Tuning a minibinder against a DUF5615 family PIN-like protein

The target is a DUF5615 family PIN-like protein from Bacteroidota, or one domain of it: MKVVVDMCQSPLIADGLRTAGHDATHWPIIGPSNALDEEIARWAVEHDAVVPTHDLDFGDLLAASRAKGPSVIIVREEDTMPERVPGPVLQVLAQFNADLATGSLISMTSQSARVRKLPMH

The starting binder has 65 residues: QHHRSPPSRYYRMMKKKAEKALEIARRRGASREVIEAAERVINSEDEDDEQGDKLMDAKFALLNA

This is the structural model for those sequences.
């Protein structure tokens, strides 16, 4: 899948996703490191990219605007260690491929994922 | 006697965010039903990651209201 990793996360996350065969890019390669969440979201929609992020507020624009995309994976801060992060994201990309293709916000725990279909009502 | 791990950073952050969204929704005059649903989630005694997800849902419902 096409994936954009925000600037607040390690570029190693994008590297790990690429090694697993995904089209993953770290945002600073694409645009300014101080980009607003809205700019990243617009780019992701235009390029059919999924956004894994640990920014708990990233979904707020999706909720408030009732947007149909981009699909977002919320990674918890305690799971953002570089040695951990690609695994859970890879698991979500594999398991929820169809939901991510049609617009979903997915939040993860160590035991499960919660899928919220977009647009939120 | 509940010998639970301390609340996670995820739970604590989500509780603060949901409380802020509730305050904003009250000022905007959101419906009593929306406010009461969010209050039930925010005032829950549960403090685990599952409660963190319920708090996220409550925040989104308040923002969408």
């Amino acid at each position: 899948m096409k994936v954009v990793v925000d600037m607040c996360q390690s570029p190693l996350i994008a590297d790990g996703l690429r090694t697993a065969g995904h089209d993953a890019t770290h945002w600073p390669i694409i645009g300014p490191s101080n980009a607003l969440d809205e700019e990243i979201a617009r780019w992701a929609v235009e390029h059919d990219a999924v956004v894994p992020t640990h920014d708990l507020d990233f979904g707020d624009l999706l909720a408030a605007s009732r947007a149909k995309g981009p699909s977002v994976i919320i990674v918890r801060e305690e799971d953002t260690m570089p040695e951990r992060v690609p695994g859970p994201v890879l698991q979500v990309l594999a398991q929820f491929n169809a939901d991510l293709a049609t617009g979903s916000l997915i939040s993860m725990t160590s035991q499960s994922a919660r899928v919220r279909k977009l647009p939120m009502h | 006697q509940h010998h639970r791990s301390p609340p996670s950073r995820y739970y604590r952050m989500m509780k603060k965010k949901a409380e802020k969204a509730l305050e904003i929704a009250r000022r905007r005059g959101a419906s009593r039903e929306v406010i009461e649903a969010a209050e039930r989630v925010i005032n829950s005694e549960d403090e685990d990651d599952e409660q963190g997800d319920k708090l996220m849902d409550a925040k989104f419902a308040l923002l969408n209201a």

All structures and outcomes here are predictions from a model, and none has been measured.

If we make F60L in the starting binder, do we lose predicted affinity? No, we gain it. Phe60, on the binder's third helix, lies against the target's Gly59, Ala63, Leu105, Arg116 and Met120. Leucine keeps only Ala63, Arg116 and Met120, while the binder's Asn64 trades a hydrogen bond to the target's Arg66 for one to the backbone of Ala63. A smaller hydrophobic side chain may sit more comfortably here, though the contacts alone don't explain the gain. This candidate becomes the running best.

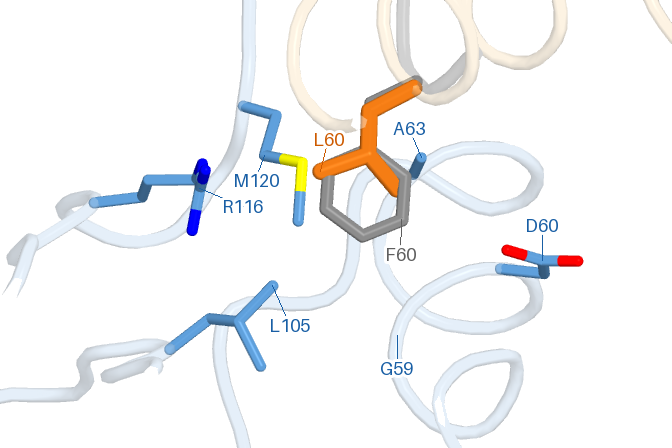
F60L beside the target's Ala63, Leu105, Arg116 and Met120, with the old side chain gray, the new one orange and target residues blue. The close-ups each come from a single predicted structure, whose polar contacts are dashed; the text counts only contacts that most of the models share.

What does D57F/N64S do to predicted binding? It reduces it sharply, and the model cannot place the binder with confidence. The binder's Asp57 had formed salt bridges with the target's Arg114 and Arg116, which phenylalanine cannot do. Serine may also be too short to copy Asn64's hydrogen bonds to the target backbone at Ala63 and Met120. Either mutation could be responsible, and neither is kept.

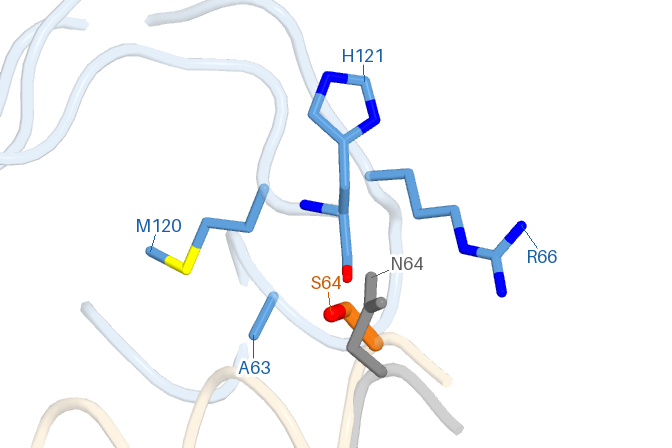
N64S near the target's Ala63, Arg66, Met120 and His121.

Does D49E/D53E weaken or strengthen modelled binding? It strengthens it. Both positions are on the third helix. In the running best, Asp53 touches the target's Arg114 and makes a backbone hydrogen bond with Arg116. Glu53 adds salt bridges to Arg76 and Arg116 and a hydrogen bond to Ser107. The binder's Glu49 retains a salt bridge to the target's Arg76, but loses a hydrogen bond to Ser110 and sits near the like-charged Glu78. Position 53 looks the likelier source of the gain, though the two changed together. Both are carried forward.

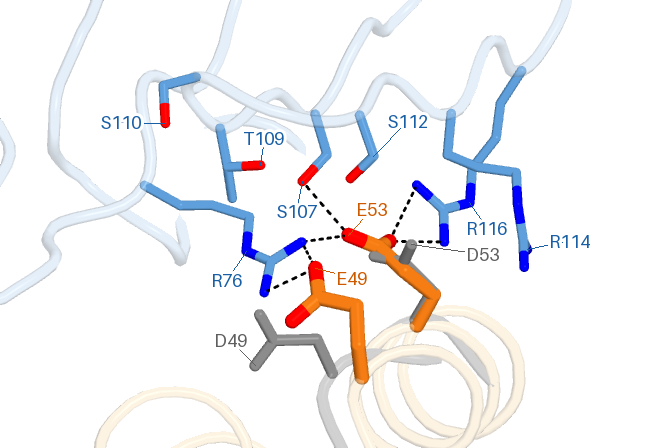
D49E/D53E with the target's Arg76, Ser107, Ser110, Arg114 and Arg116.

How does E50M/E53L affect the expected affinity? It drops steeply, with no reliable bound arrangement. The binder's Glu50 had no lasting contact with the target, whereas Leu53 puts a hydrocarbon where a carboxylate paired with two target arginines. That seems the more probable cause, and the running best stands.

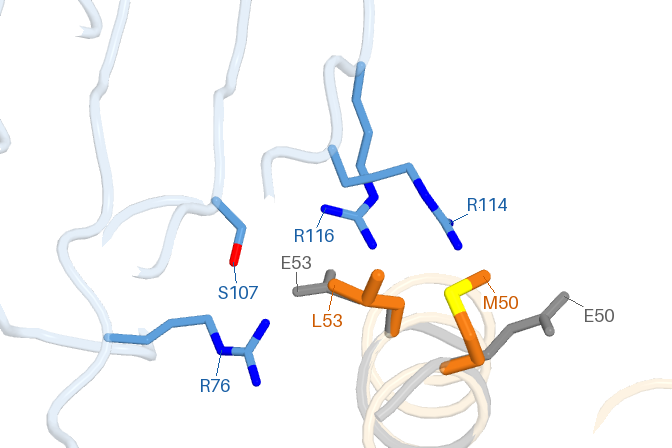
E50M/E53L laid onto the earlier design's pose, near the target's Arg76, Ser107, Arg114 and Arg116.

Is Y10F/E53R/L63M predicted to bind more tightly or more loosely than the running best? Far more loosely, and its placement is uncertain. The binder's Tyr10, on the first helix, had rested on the target's Leu56 and Arg76, and its Leu63 on the target's Asp60. Their replacements are conservative, but Arg53 brings a positive charge into a cluster of target arginines. Repulsion is a reasonable guess, and all three mutations are dropped.

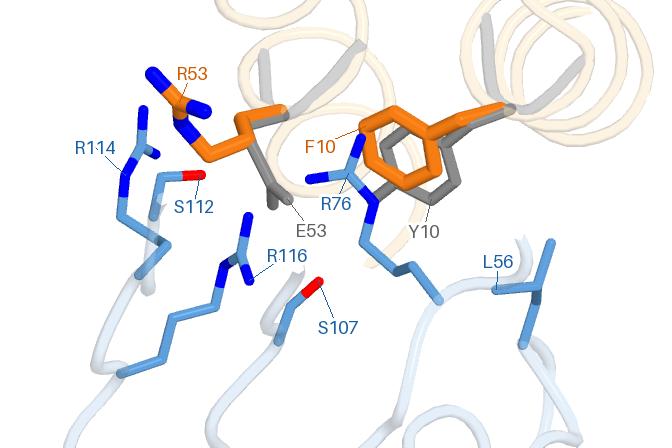
Y10F and E53R laid onto the earlier design's pose, with the target's Leu56, Arg76, Arg114 and Arg116.

Does I24L/E49D/N64Q gain or lose predicted affinity? It gains. Binder position 24 makes no steady target contact as either residue, and returning to Asp49 keeps the salt bridge with the target's Arg76. The visible change is near the binder's C-terminus. Gln64 preserves the hydrogen bonds to the target backbone at Ala63 and Met120 and now also nestles against both residues, while giving up contact with His121 and a backbone hydrogen bond with Arg66. The longer amide may fit better, but its share of the credit is unknown. This is the new running best.

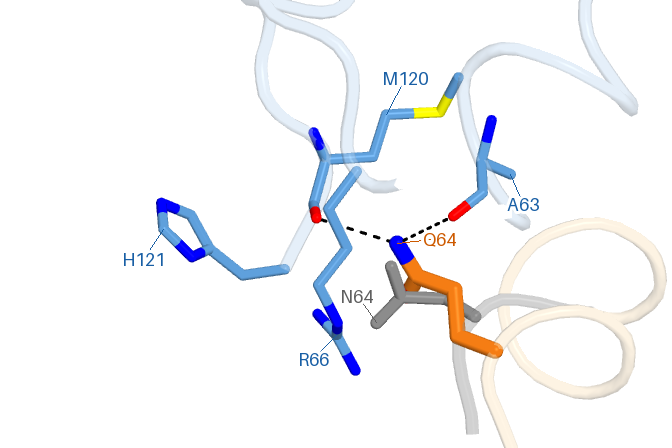
N64Q among the target's Ala63, Arg66, Met120 and His121.

If we make E53Q, does computed affinity fall? Yes, a long way. Glutamine has nearly the shape of glutamate and still hydrogen bonds to the target's Ser107 and Arg116, but both salt bridges disappear. The binder's Tyr10 also leaves the target's Leu56 and Arg76 for Thr109. This lone mutation suggests that negative charge at position 53 holds the interface in place, and that hydrogen bonds are no substitute. Glu53 stays.

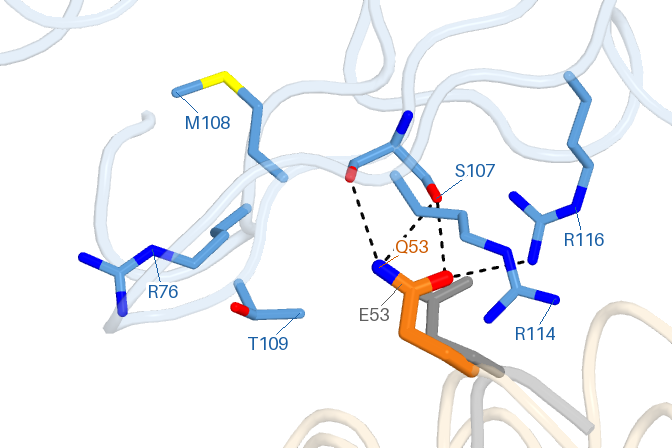
E53Q with the target's Arg76, Ser107, Thr109, Arg114 and Arg116.

What is the predicted consequence of K17Q/D57F/K59V? Binding is greatly reduced, and no convincing complex emerges. The binder's Lys17 had paired with the target's Asp57, and its Lys59 with the target's Asp57 and Asp60. The binder's own Asp57 had bridged the target's Arg114 and Arg116. Removing all three charges probably costs too much electrostatic attraction, and the candidate is set aside.

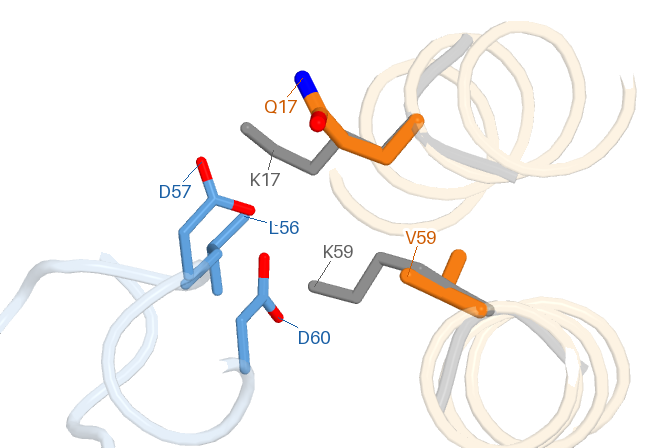
K17Q and K59V laid onto the earlier design's pose, near the target's Leu56, Asp57 and Asp60.

Does Y10L/Q64S strengthen or weaken binding in the model? It weakens it greatly. The binder's Leu10 still touches the target's Arg76, but exchanges Leu56 for Glu77 and Glu78, acidic partners poorly suited to a hydrocarbon. Ser64 loses the hydrogen bonds to the target backbone at Ala63 and Met120, finding others at Arg66 and His121. New contacts elsewhere apparently do not compensate, so the running best is unchanged.

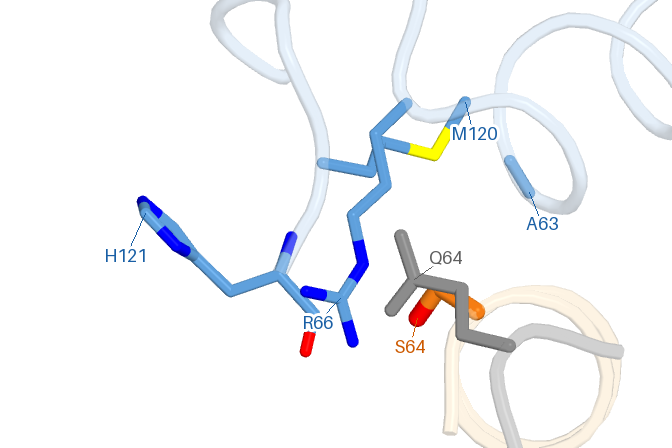
Q64S beside the target's Ala63, Arg66, Met120 and His121.

What effect does Y10F have on predicted affinity? None that is discernible. Phenylalanine lies against the target's Leu56 and Arg76 just as tyrosine does, so the hydroxyl appears dispensable. This also makes Y10F an unlikely culprit in the earlier Y10F/E53R/L63M. With nothing gained, Tyr10 remains.

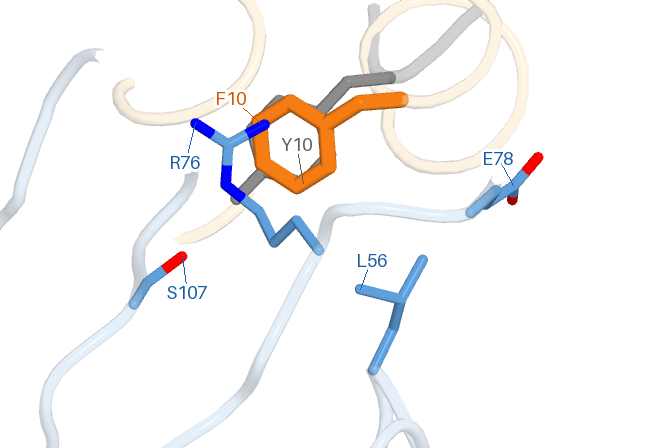
Y10F next to the target's Leu56 and Arg76.

Should we expect Y10W/K59P to bind more tightly or more loosely? Much more loosely, with no dependable position on the target. Tryptophan may crowd the target's Leu56 and Arg76. Proline tends to break helices, and here it also removes Lys59's two salt bridges and its hydrogen bond to the backbone of the target's Leu56. The effects can't be separated, and neither mutation is retained.

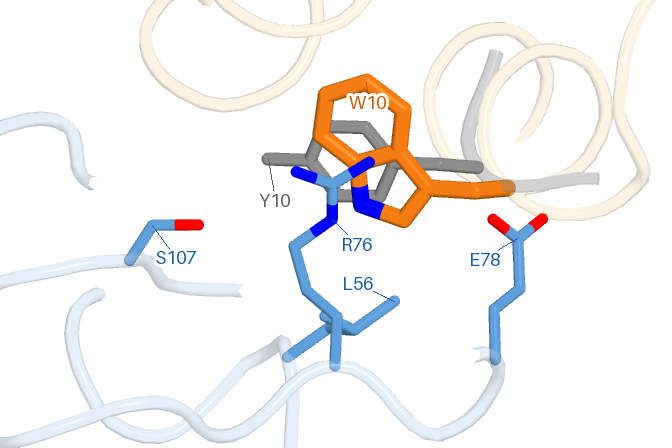
Y10W laid onto the earlier design's pose, by the target's Leu56 and Arg76.

Does Y10L/D57E lose or gain modelled affinity? It loses a great deal, and the binding geometry is left unresolved. Leucine replaces the ring that met the target's Leu56 and Arg76, while the binder's Glu57 keeps the charge suited to Arg114 and Arg116 but lengthens the side chain. Either change might upset the fit, though the earlier contacts offer no clear explanation. Both are discarded.

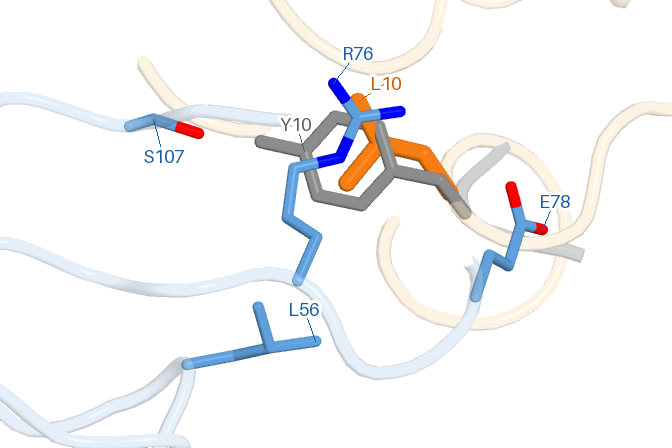
Y10L laid onto the earlier design's pose, with the target's Leu56, Arg76 and Glu78.

If we make Y10V/E53D/L60M, do we lose predicted affinity? No, it is about the same. The binder's Val10 holds on to the target's Leu56 and Arg76 and adds Glu77 and Glu78, so a ring is not essential in this combination. Asp53 reproduces all of Glu53's contacts, suggesting that charge matters more than length. Met60 extends from the target's Ala63 and Met120 to Gly59, Leu105 and Arg116. Elsewhere, the binder's Arg9 gains a salt bridge to the target's Glu78, and its Asp49 loses the one to Arg76. The running best keeps its place.

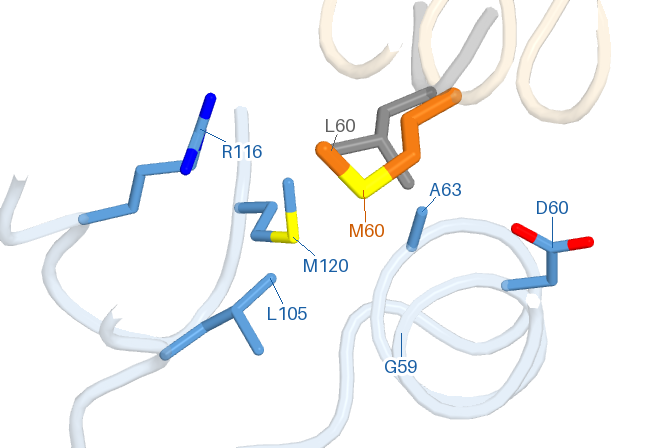
L60M with the target's Gly59, Ala63, Leu105, Arg116 and Met120.

How is binding expected to respond to R9E/M13I/E53N? It is strongly reduced. The binder's Arg9 had only grazed the target's Glu77 and Glu78, and Glu9 makes no stable contact. Ile13 meets the target's Leu56 as methionine did. Asn53, however, retains only a contact with the target's Arg114, losing every salt bridge and hydrogen bond. The missing charge is again the main suspect, and the candidate is dropped.

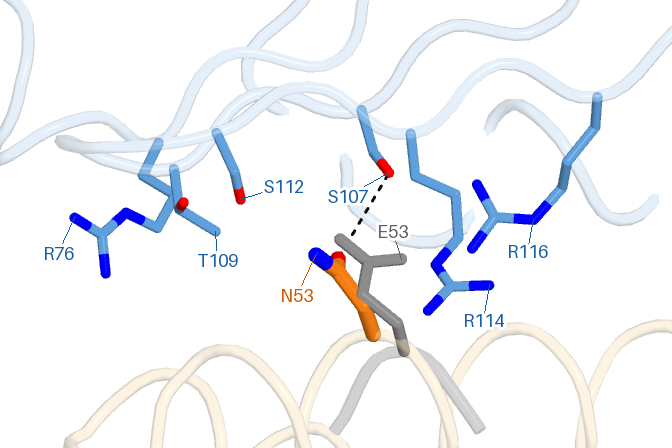
E53N near the target's Arg76, Ser107, Arg114 and Arg116.

Does M14F/K54L/Q64L weaken or strengthen predicted binding? It weakens it severely, and the model finds no trustworthy fit. The binder's Phe14 puts a rigid ring where flexible methionine met the target's Leu56, while its Lys54 had no regular target partner. Leu64 lacks an amide to hydrogen bond with the target backbone. Any of these could contribute, and none goes forward.

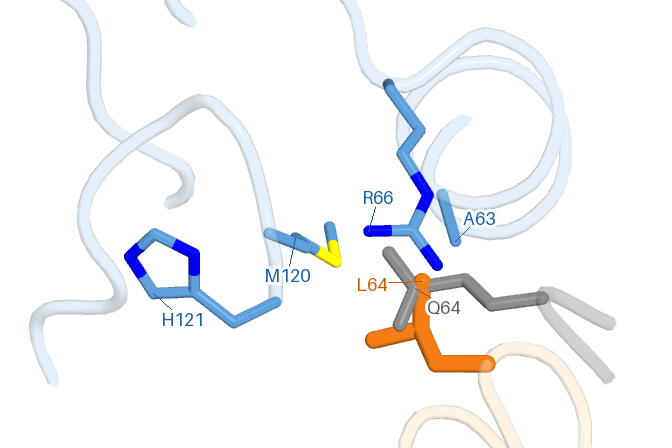
Q64L by the target's Ala63, Arg66, Met120 and His121.

What does R9Y/K54Y/Q64F do to computed affinity? It lowers it substantially. The binder's Tyr9 leans on the target's Glu77 and Glu78 without a complementary charge, and Tyr54 finds no lasting partner. Phe64 touches only the target's Ala63 and loses both hydrogen bonds. The binder's Leu60 also parts from Ala63, and its Asp49 from the salt bridge with the target's Arg76. A ring at position 64 may disturb the helix's seating, though it wasn't tested alone. The running best stands.

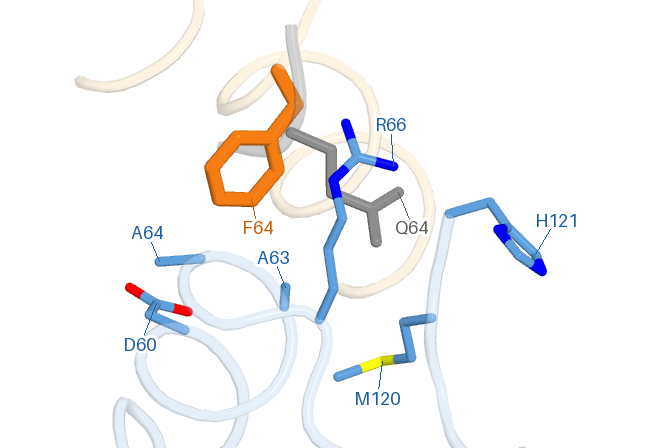
Q64F with the target's Ala63, Arg66, Met120 and His121.

Is E53P/M56F/L60V predicted to bind more tightly or more loosely? Far more loosely, with no credible docked structure. Pro53 removes the acid and may kink the third helix. Phe56 adds bulk where methionine lay against the target's Arg116, and Val60 shortens the side chain that reached the target's Ala63 and Met120. Proline is the obvious suspect, without proof, and these mutations are left behind.

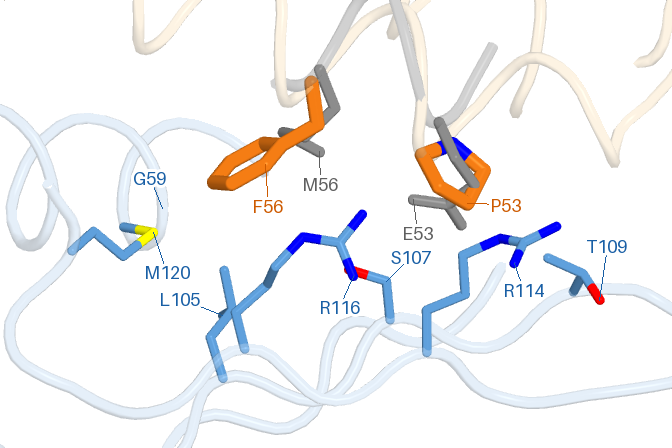
E53P and M56F laid onto the earlier design's pose, near the target's Ser107, Arg114, Arg116 and Met120.

The overall best carries I24L/D53E/F60L/N64Q, with position 49 back at its original aspartate. Its interface is confidently modelled, and it is predicted to bind far better than the starting design.

Its sequence is: QHHRSPPSRYYRMMKKKAEKALELARRRGASREVIEAAERVINSEDEDDEQGEKLMDAKLALLQA

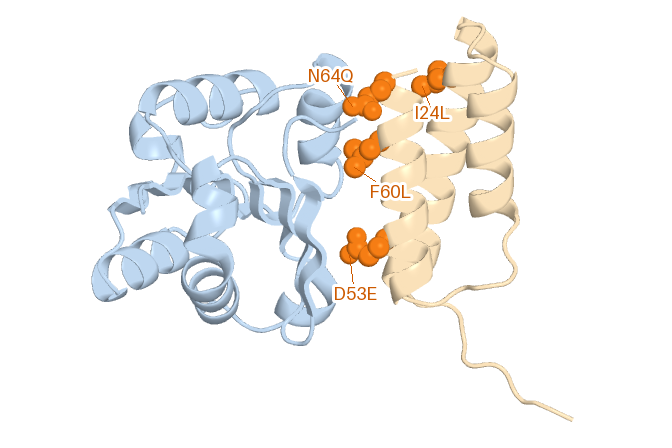
The final complex, with the target pale blue, the binder pale orange and side chains that differ from the start as orange spheres.

The predictions favor a binder that matches this target's charges. The clearest requirement is an acid at binder position 53, facing the target's Arg76 and Arg116: glutamate, or aspartate in at least one combination. The binder's Asp49 and Asp57 also pair with target arginines, while its Lys17 and Lys59 meet the acidic patch at the target's Asp57 and Asp60. These look worth preserving, though none was changed alone.

Around those charges, the predictions favor hydrophobic cover for the target's Leu56 from the binder's Tyr10 or Phe10, Met13 and Met14. Leucine is preferred to phenylalanine at binder position 60, and the best design has Gln64 hydrogen bonding to the target backbone. Above all, they argue against a neutral or positive residue at position 53. With less certainty, because the mutations came in groups, they also discourage proline in the third helix, leucine at position 10, replacing the binder's Asp57, and losing the amide at position 64.